# Reading a minibinder's interface with an ArsR/SmtB transcription factor

The surface this binder covers spans helices, strands and loops of an ArsR/SmtB family transcription factor from Methanosarcina. It mixes exposed aromatic and aliphatic side chains with polar and positively charged ones. The binder is a helical protein of 91 residues.

Target: MTSKKASEIFSALGHPIRLKIAYFLSQRDHCVCELIFKLNERQNLVSHHLAILKNCGIIEAYNSSKWRFYRLNSEFAGILKTISQVQNKKLE

Starting binder: SELERKRRLLLDDLSDIEPDATPANARIVRRVKESLRSARLSPEDERTFRRLGEAFAEFGEENDPNGEVGERARVAGNVVRFSIELTRLLQ

Predicted structure:
């Protein structure tokens, strides 16, 4: 992974809404409607953030039963699991 | 009150979609909004609204498949579909 690519990934995950999206998708795939309601944000803002994550390769989109679904690319699952564990872990 | 919050969000989202649509499609979006407000949905209207949701998704696939405009169009299609489902639940 190049330093340019790593910088792009960190920038993409450095936004609260995008980090929340990535955490939800680390647990399971979501349809866009679930994300809109979980985030409590307007669809145009949610679709903007989804496009950013998709363009840098953190997530993928697919259609299932005419619903738009998103999933975390497998190479990022470990990173998000580690971030989640640090956040939930109390440091002395 | 969760259903009312979802109704409010969907009405706001439909209002954001309306100016991006063609005049003909905007008229149908307004009918989706009225159906959601009144919690009434005829089978004929449901078929028309489902076709609108599909048209939005097809626009995204055909015109900007990898860009933000295309993604917004696909999401708009799902907002229409979810508006139909919530209206049926409220009916």
């Amino acid at each position: 992974m190049t330093s340019k690519k790593a910088s792009e990934i960190f920038s993409a995950l450095g936004h609260p809404i995008r980090l929340k999206i990535a955490y939800f998708l680390s647990q399971r795939d979501h349809c866009v409607c679930e994300l809109i309601f979980k985030l409590n944000e307007r669809q145009n803002l949610v679709s903007h953030h989804l496009a950013i994550l998709k363009n840098c390769g953190i997530i993928e989109a697919y259609n299932s039963s005419k619903w738009r679904f998103y999933r975390l690319n497998s190479e990022f699952a470990g990173i998000l699991k580690t971030i989640s564990q640090v956040q939930n872990k109390k440091l002395e | 009150s969760e259903l009312e919050r979802k109704r409010r969000l969907l009405l706001d989202d439909l209002s954001d979609i309306e100016p991006d649509a063609t005049p003909a499609n905007a008229r149908i979006v307004r009918r989706v909004k009225e159906s959601l407000r009144s919690a009434r949905l005829s089978p004929e209207d449901e078929r028309t609204f489902r076709r609108l949701g599909e048209a939005f998704a097809e626009f995204g696939e055909e015109n900007d498949p990898n860009g933000e405009v295309g993604e917004r169009a696909r999401v708009a299609g799902n907002v229409v579909r979810f508006s139909i489902e919530l209206t049926r639940l409220l009916q």

All structures and effects on binding here are computed, not measured. Each design mutates the best design so far and is compared with it. Mutated residues belong to the binder, and the residues they touch belong to the target.

## Asp13 to Asn, Arg81 to Tyr

In helix 1, Asp13 salt-bridges Arg42 and contacts Gln43; in helix 4, Arg81 lies against Lys66 and Trp67. What happens when both lose their charge?

Prediction: The pair is predicted to be very helpful and is carried forward. Asn13 loses the salt bridge but still touches Arg42 and hydrogen-bonds to Gln43's backbone. Tyr81 keeps the old partners, perhaps suiting them better by offering Trp67 a ring and sparing Lys66 a like charge. Either mutation could be responsible.

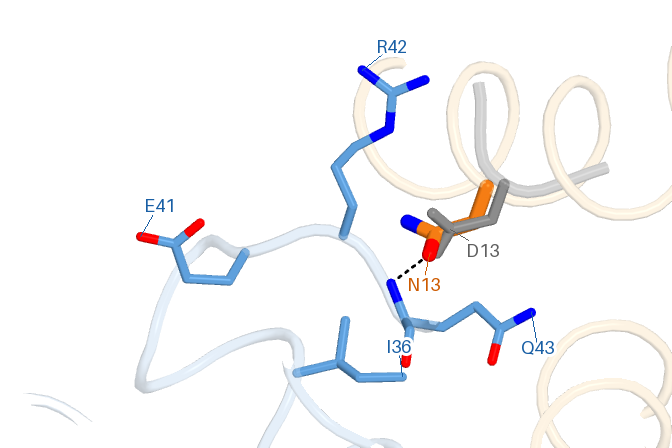
Asp13 to Asn near Arg42 and Gln43, with the old side chain gray, the new one orange and target residues blue. Here and below, any dashes link polar atoms that lie close in one sampled model; some don't hold up in repeat predictions, and the text doesn't count them.

## Lys6 to Gln, Glu54 to Lys

Lys6 rests on Phe37, while Glu54, in helix 3, now has no steady partner. Do these charges matter?

Prediction: This design is predicted to be very harmful, yielding no reliable binding pose. Gln may cover Phe37 less well, or the added positive charge may repel the target's Lys66.

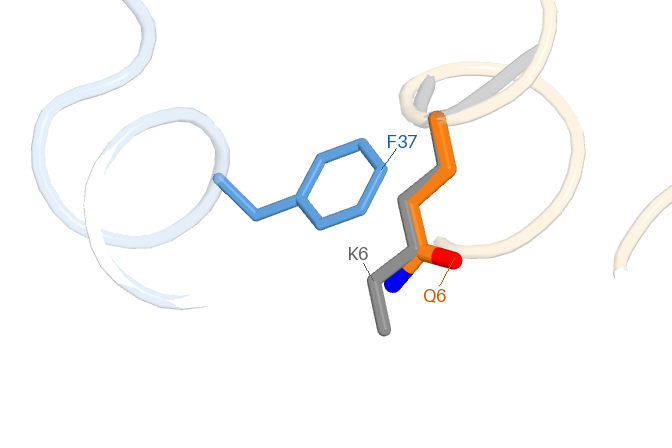
Lys6 to Gln beside Phe37, overlaid on the earlier pose.

## Asp12 to Glu, Arg74 to Glu

Asp12 touches Arg42, including through a backbone hydrogen bond. Arg74 lies against Arg68 despite their like charges. How does a more acidic binder fare?

Prediction: Severe harm is predicted, and the binder's placement becomes uncertain. Charge alone would favor Glu74, so lost packing or the longer residue 12 may be responsible.

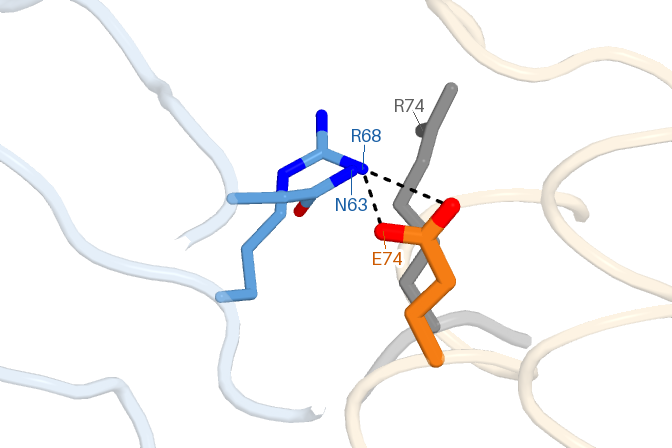
Arg74 to Glu near Asn63 and Arg68.

## Lys6 to Gln, Glu68 to Met

Lys6 touches Phe37; Glu68 hydrogen-bonds to His48 and packs against it and Ala51. Can neutral side chains serve?

Prediction: The mutations are predicted to be strongly harmful, leaving no dependable complex. Met cannot reproduce the hydrogen bond, though Gln6 may contribute too.

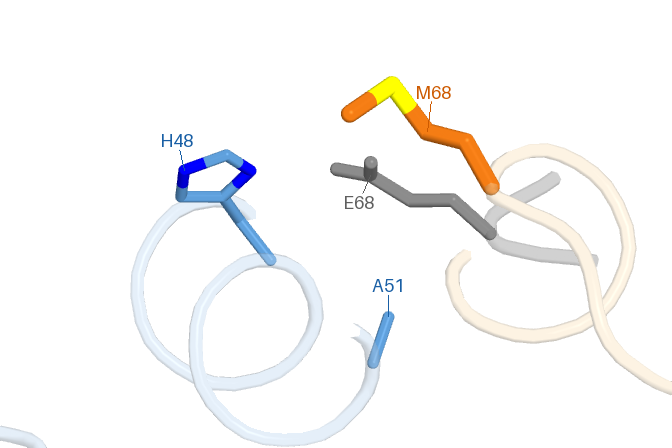
Glu68 to Met near His48 and Ala51, overlaid on the earlier pose.

## Lys6 to Leu, Leu9 to Phe

Both residues touch Phe37, and Leu9 also meets Ile36 and Asn40. Does this patch welcome more hydrophobic bulk?

Prediction: The model finds no convincing pose, and the pair is predicted to be very harmful. A rigid ring may not fit Leu9's space.

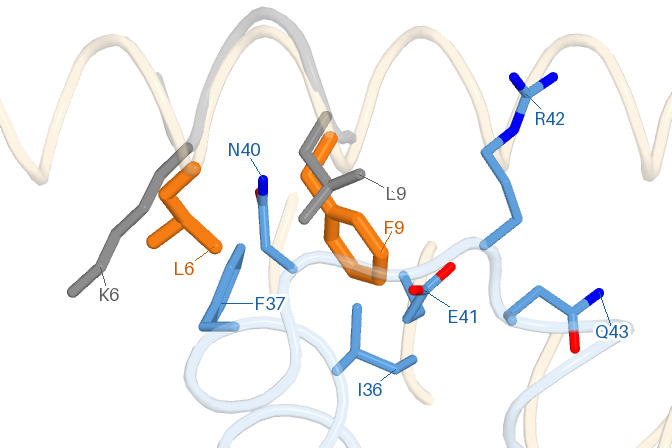
Leu9 to Phe and Lys6 to Leu near Ile36, Phe37 and Asn40, overlaid on the earlier pose.

## Leu9 to Phe, Glu54 to Phe

Leu9 sits against Ile36, Phe37 and Asn40; Glu54 lacks a lasting contact. What do rings at both positions do?

Prediction: They are predicted to be highly harmful, with docking unresolved. Suspicion of Phe9 grows, although it is never tested alone.

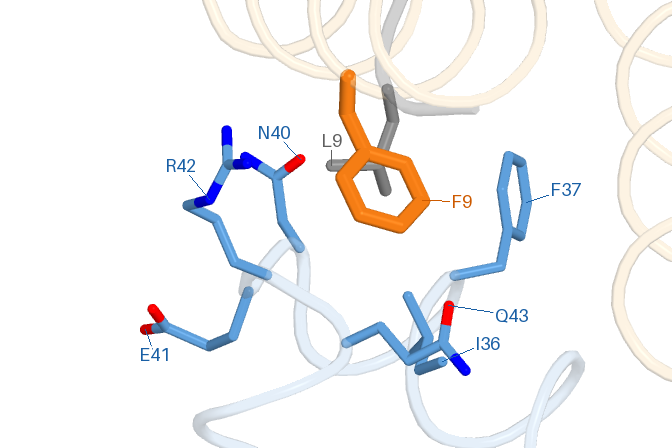
Leu9 to Phe near Ile36, Phe37 and Asn40.

## Glu61 to Lys, Phe82 to Ala

Glu61, in helix 3, hydrogen-bonds to Asn63 and salt-bridges Arg68. Phe82 touches Cys33, Phe37 and Trp67. What follows a charge reversal and a trimmed ring?

Prediction: The effect is predicted to be very harmful, and no clear pose emerges. Lys61 probably repels Arg68, while Ala82 would leave hydrophobic surface uncovered.

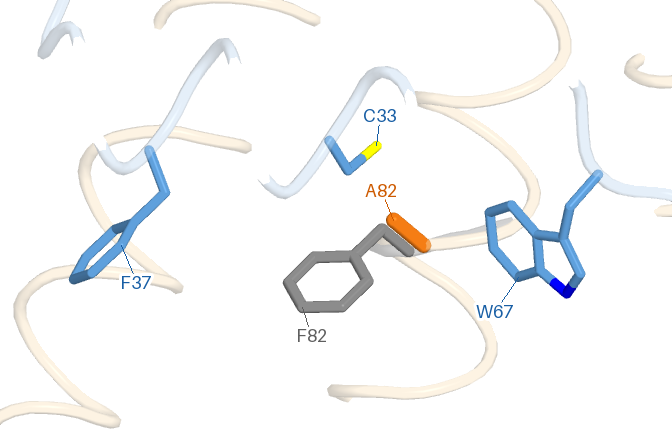
Phe82 to Ala near Cys33, Phe37 and Trp67.

## Glu68 to His, Asn78 to Gly

Glu68 engages His48 and Ala51. Asn78 nestles among Val32, Trp67 and Arg68, hydrogen-bonding to Arg68's backbone. Are these polar residues replaceable?

Prediction: This pair is predicted to be severely harmful, with no trustworthy pose. Gly removes the side chain and may loosen helix 4; His68 may also be a poor substitute.

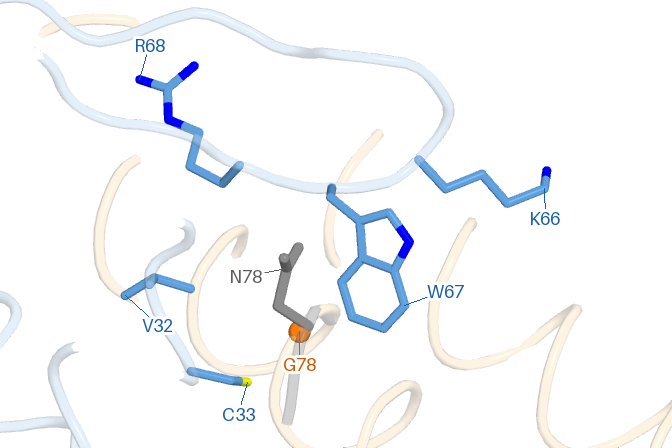
Asn78 to Gly near Val32, Trp67 and Arg68, overlaid on the earlier pose.

## Arg50 to Glu, Asn66 to Asp

Arg50, in helix 3, has no stable partner, and the binder's loop residue Asn66 only grazes Lys54 and Asn55. Can such peripheral positions matter?

Prediction: The design is predicted to be very helpful and becomes the best design so far, retaining Asn13 and Tyr81. Glu50 gains a salt bridge to the target's Lys66, while Asp66 still only brushes its neighbors. Both plausibly complement the nearby lysines, but their contributions cannot be separated.

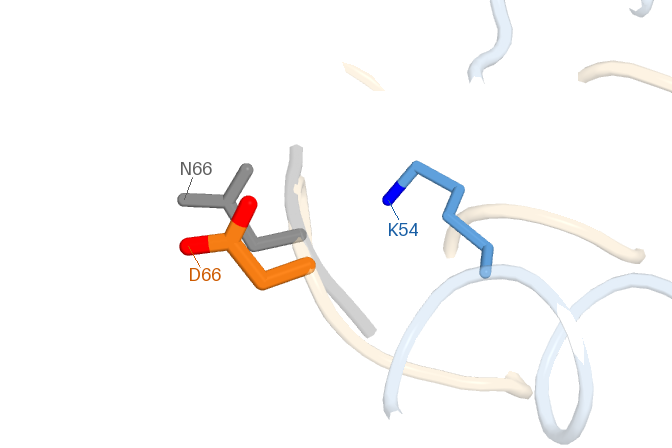
Asn66 to Asp near the target's Lys54.

## Glu71 to Gln, Arg74 to Met

Glu71 salt-bridges Arg68 and both hydrogen-bonds to and packs against Tyr70. Arg74 also touches Arg68. What if both become neutral?

Prediction: The change is predicted to be very harmful. Gln71 keeps the Tyr70 contacts and Met74 still touches Arg68, but the salt bridge disappears. That loss may outweigh both the relieved repulsion and a new bridge from the binder's Asp66 to Lys54.

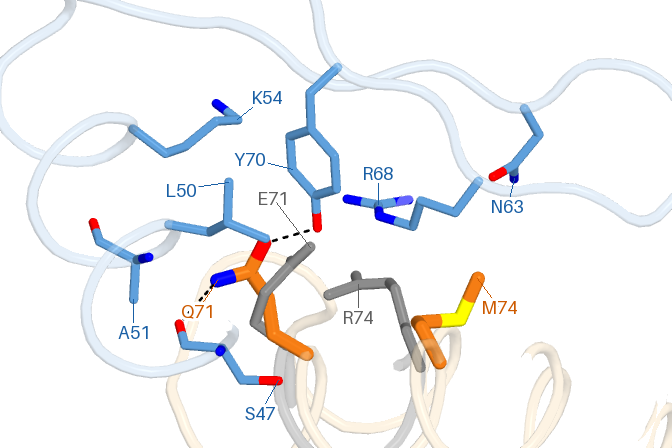
Glu71 to Gln and Arg74 to Met near Arg68 and Tyr70.

## Arg74 to Gly, Val75 to Ala

Arg74 leans on Arg68, and Val75 sits among Val32, Gln43 and Ser47. Can smaller residues do their work?

Prediction: Shrinking them is predicted to be strongly harmful, and the binder finds no settled position. Reduced packing and a more flexible helix are plausible causes.

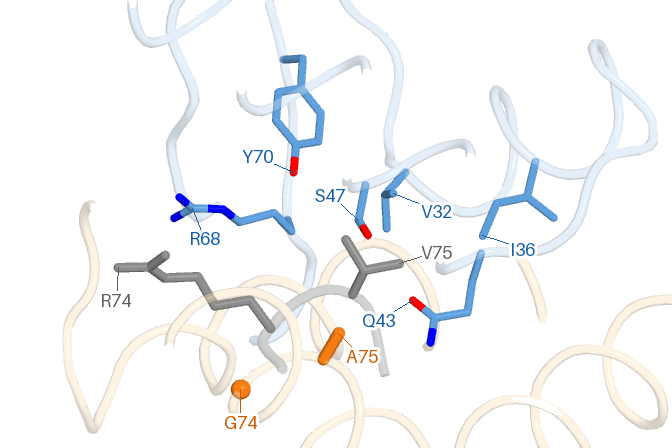
Val75 to Ala and Arg74 to Gly near Val32, Gln43 and Arg68, overlaid on the earlier pose.

## Arg72 to Gly, Arg74 to Tyr

Arg72 packs against Asn44 and Ser47, and Arg74 against Arg68. Does helix 4 need these arginines?

Prediction: Replacing them is predicted to be very harmful. Tyr74 still meets Arg68, but Gly72 hardly reaches the target, and the binder's Glu68 loses His48. The start of the helix may sit less securely.

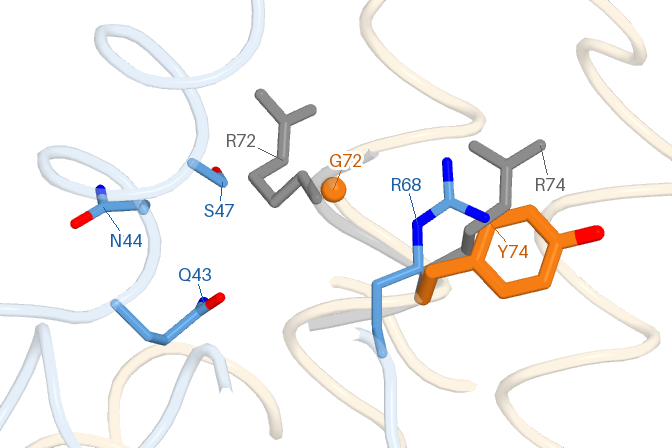
Arg74 to Tyr and Arg72 to Gly near Asn44, Ser47 and Arg68.

## Lys6 to Trp, Glu85 to Tyr

Lys6 touches Phe37, and Glu85, late in helix 4, touches Trp67. Do aromatic partners suit these rings?

Prediction: The pair is predicted to be highly harmful, with no credible pose. Crowding is possible, but no contacts are available to confirm it.

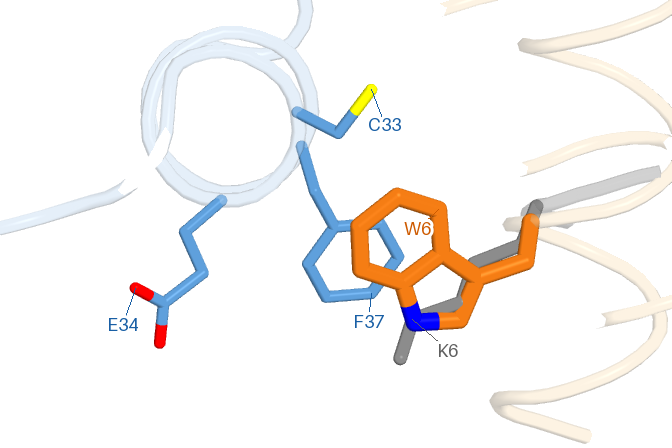
Lys6 to Trp near Cys33, Glu34 and Phe37.

## Glu68 to Ile, Glu71 to Asp

Glu68 contacts His48 and Ala51; Glu71 contacts Arg68 and Tyr70. How do shorter side chains fare?

Prediction: They are predicted to be very harmful. Ile68 touches Ser47 and Ala51 but loses His48. Asp71 keeps the salt bridge and hydrogen bond yet stops packing against Tyr70, suggesting that reach matters.

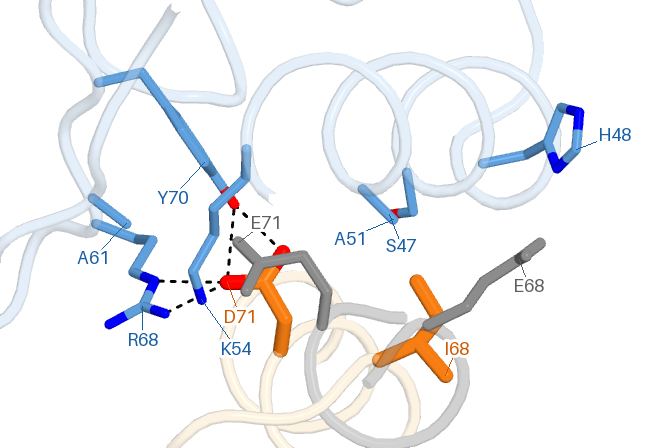
Glu71 to Asp and Glu68 to Ile near His48, Arg68 and Tyr70.

## Glu71 to Asp, Val79 to Met

Glu71 links Arg68 and Tyr70, while Val79 touches Gln43. What does shortening one and lengthening the other do?

Prediction: This combination is predicted to be severely harmful. Asp71 again loses its Tyr70 packing, and Met79 trades Gln43 for Cys33 and Ile36. The binder's Glu68 also loses its hydrogen bond to His48, so the helix may shift.

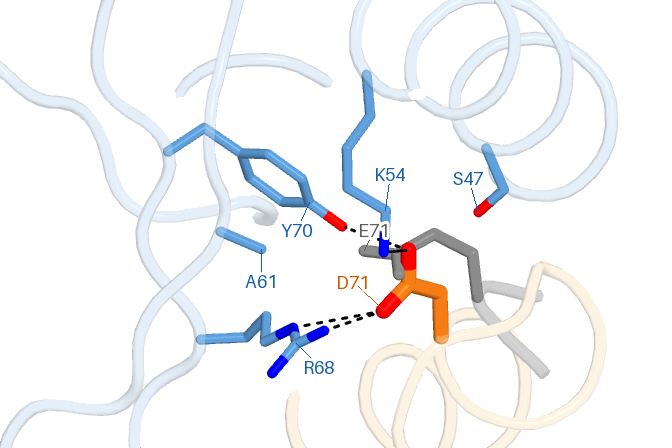
Glu71 to Asp near Arg68 and Tyr70.

## Lys6 to Arg, Val75 to Ile

Lys6 covers Phe37; Val75 meets Val32, Gln43 and Ser47. Will slightly larger relatives make a difference?

Prediction: The mutations are predicted to be harmless, with no clear gain, and are not kept. Both retain their partners, probably because their chemistry is similar. The binder's Asp12 loses its backbone hydrogen bond to Arg42, which thus seems dispensable.

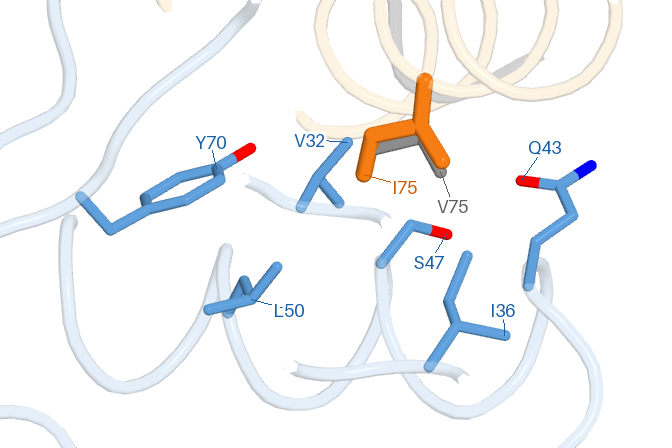
Val75 to Ile near Val32, Gln43 and Ser47.

## Arg74 to Gly, Glu85 to His

Arg74 lies along Arg68, and Glu85 against Trp67. What do Gly and His make of these sites?

Prediction: The result is predicted to be very harmful. Both new residues scarcely touch their partners, and the binder's Asn78 loses a hydrogen bond to Lys66's backbone. Helix 4 probably loses support along this edge.

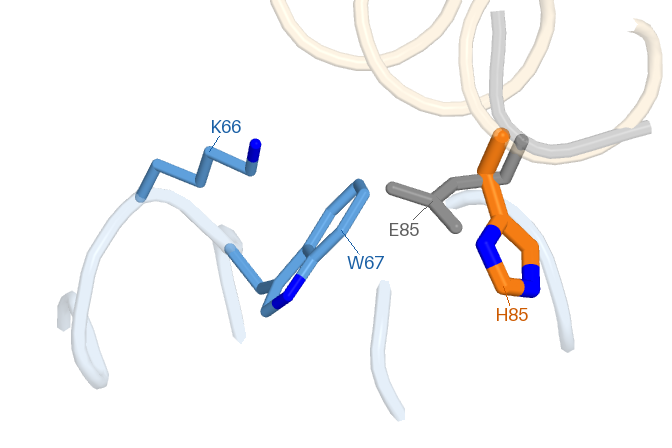
Glu85 to His near Lys66 and Trp67.

## What this target wants

The best design overall carries Asp13 to Asn, Arg50 to Glu, Asn66 to Asp and Arg81 to Tyr, and is predicted to bind far better than the starting binder.

Final binder: SELERKRRLLLDNLSDIEPDATPANARIVRRVKESLRSARLSPEDERTFERLGEAFAEFGEENDPDGEVGERARVAGNVVYFSIELTRLLQ

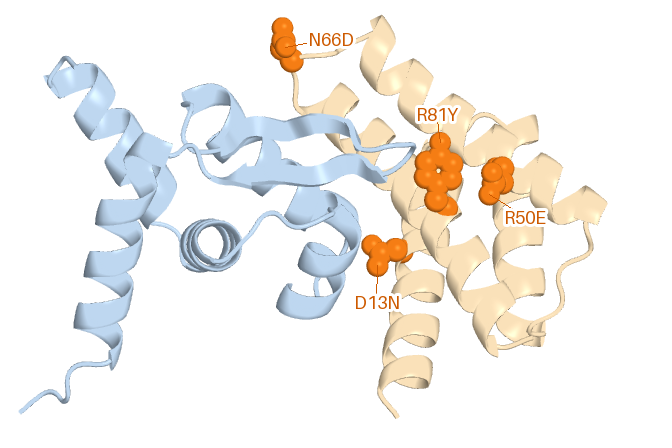
The final complex, with the target pale blue, the binder pale orange and mutated side chains as orange spheres.

Because mutations come in pairs, lessons about single positions are inferences. In binder helix 1, the predictions favor a long, positive residue at position 6 and Leu9 against the target's Phe37, with Asn13 beside Arg42 and Gln43.

In helix 4, they favor Glu68 for the target's His48, and Glu71 for both charge pairing with Arg68 and packing against Tyr70. Val or Ile at 75 suits the spot by Val32, while Asn78 bonds to the target's backbone and Tyr81 and Phe82 cover its Trp67. At the rim, acidic Glu50 and Asp66 appear to suit the target's lysines.

The predictions argue against glycine in helix 4, shortening Glu71, trimming Phe82 and putting rings at positions 6 or 9. They also favor keeping Arg74: despite the like charge on the target's Arg68, every design that replaces it is predicted to bind much worse.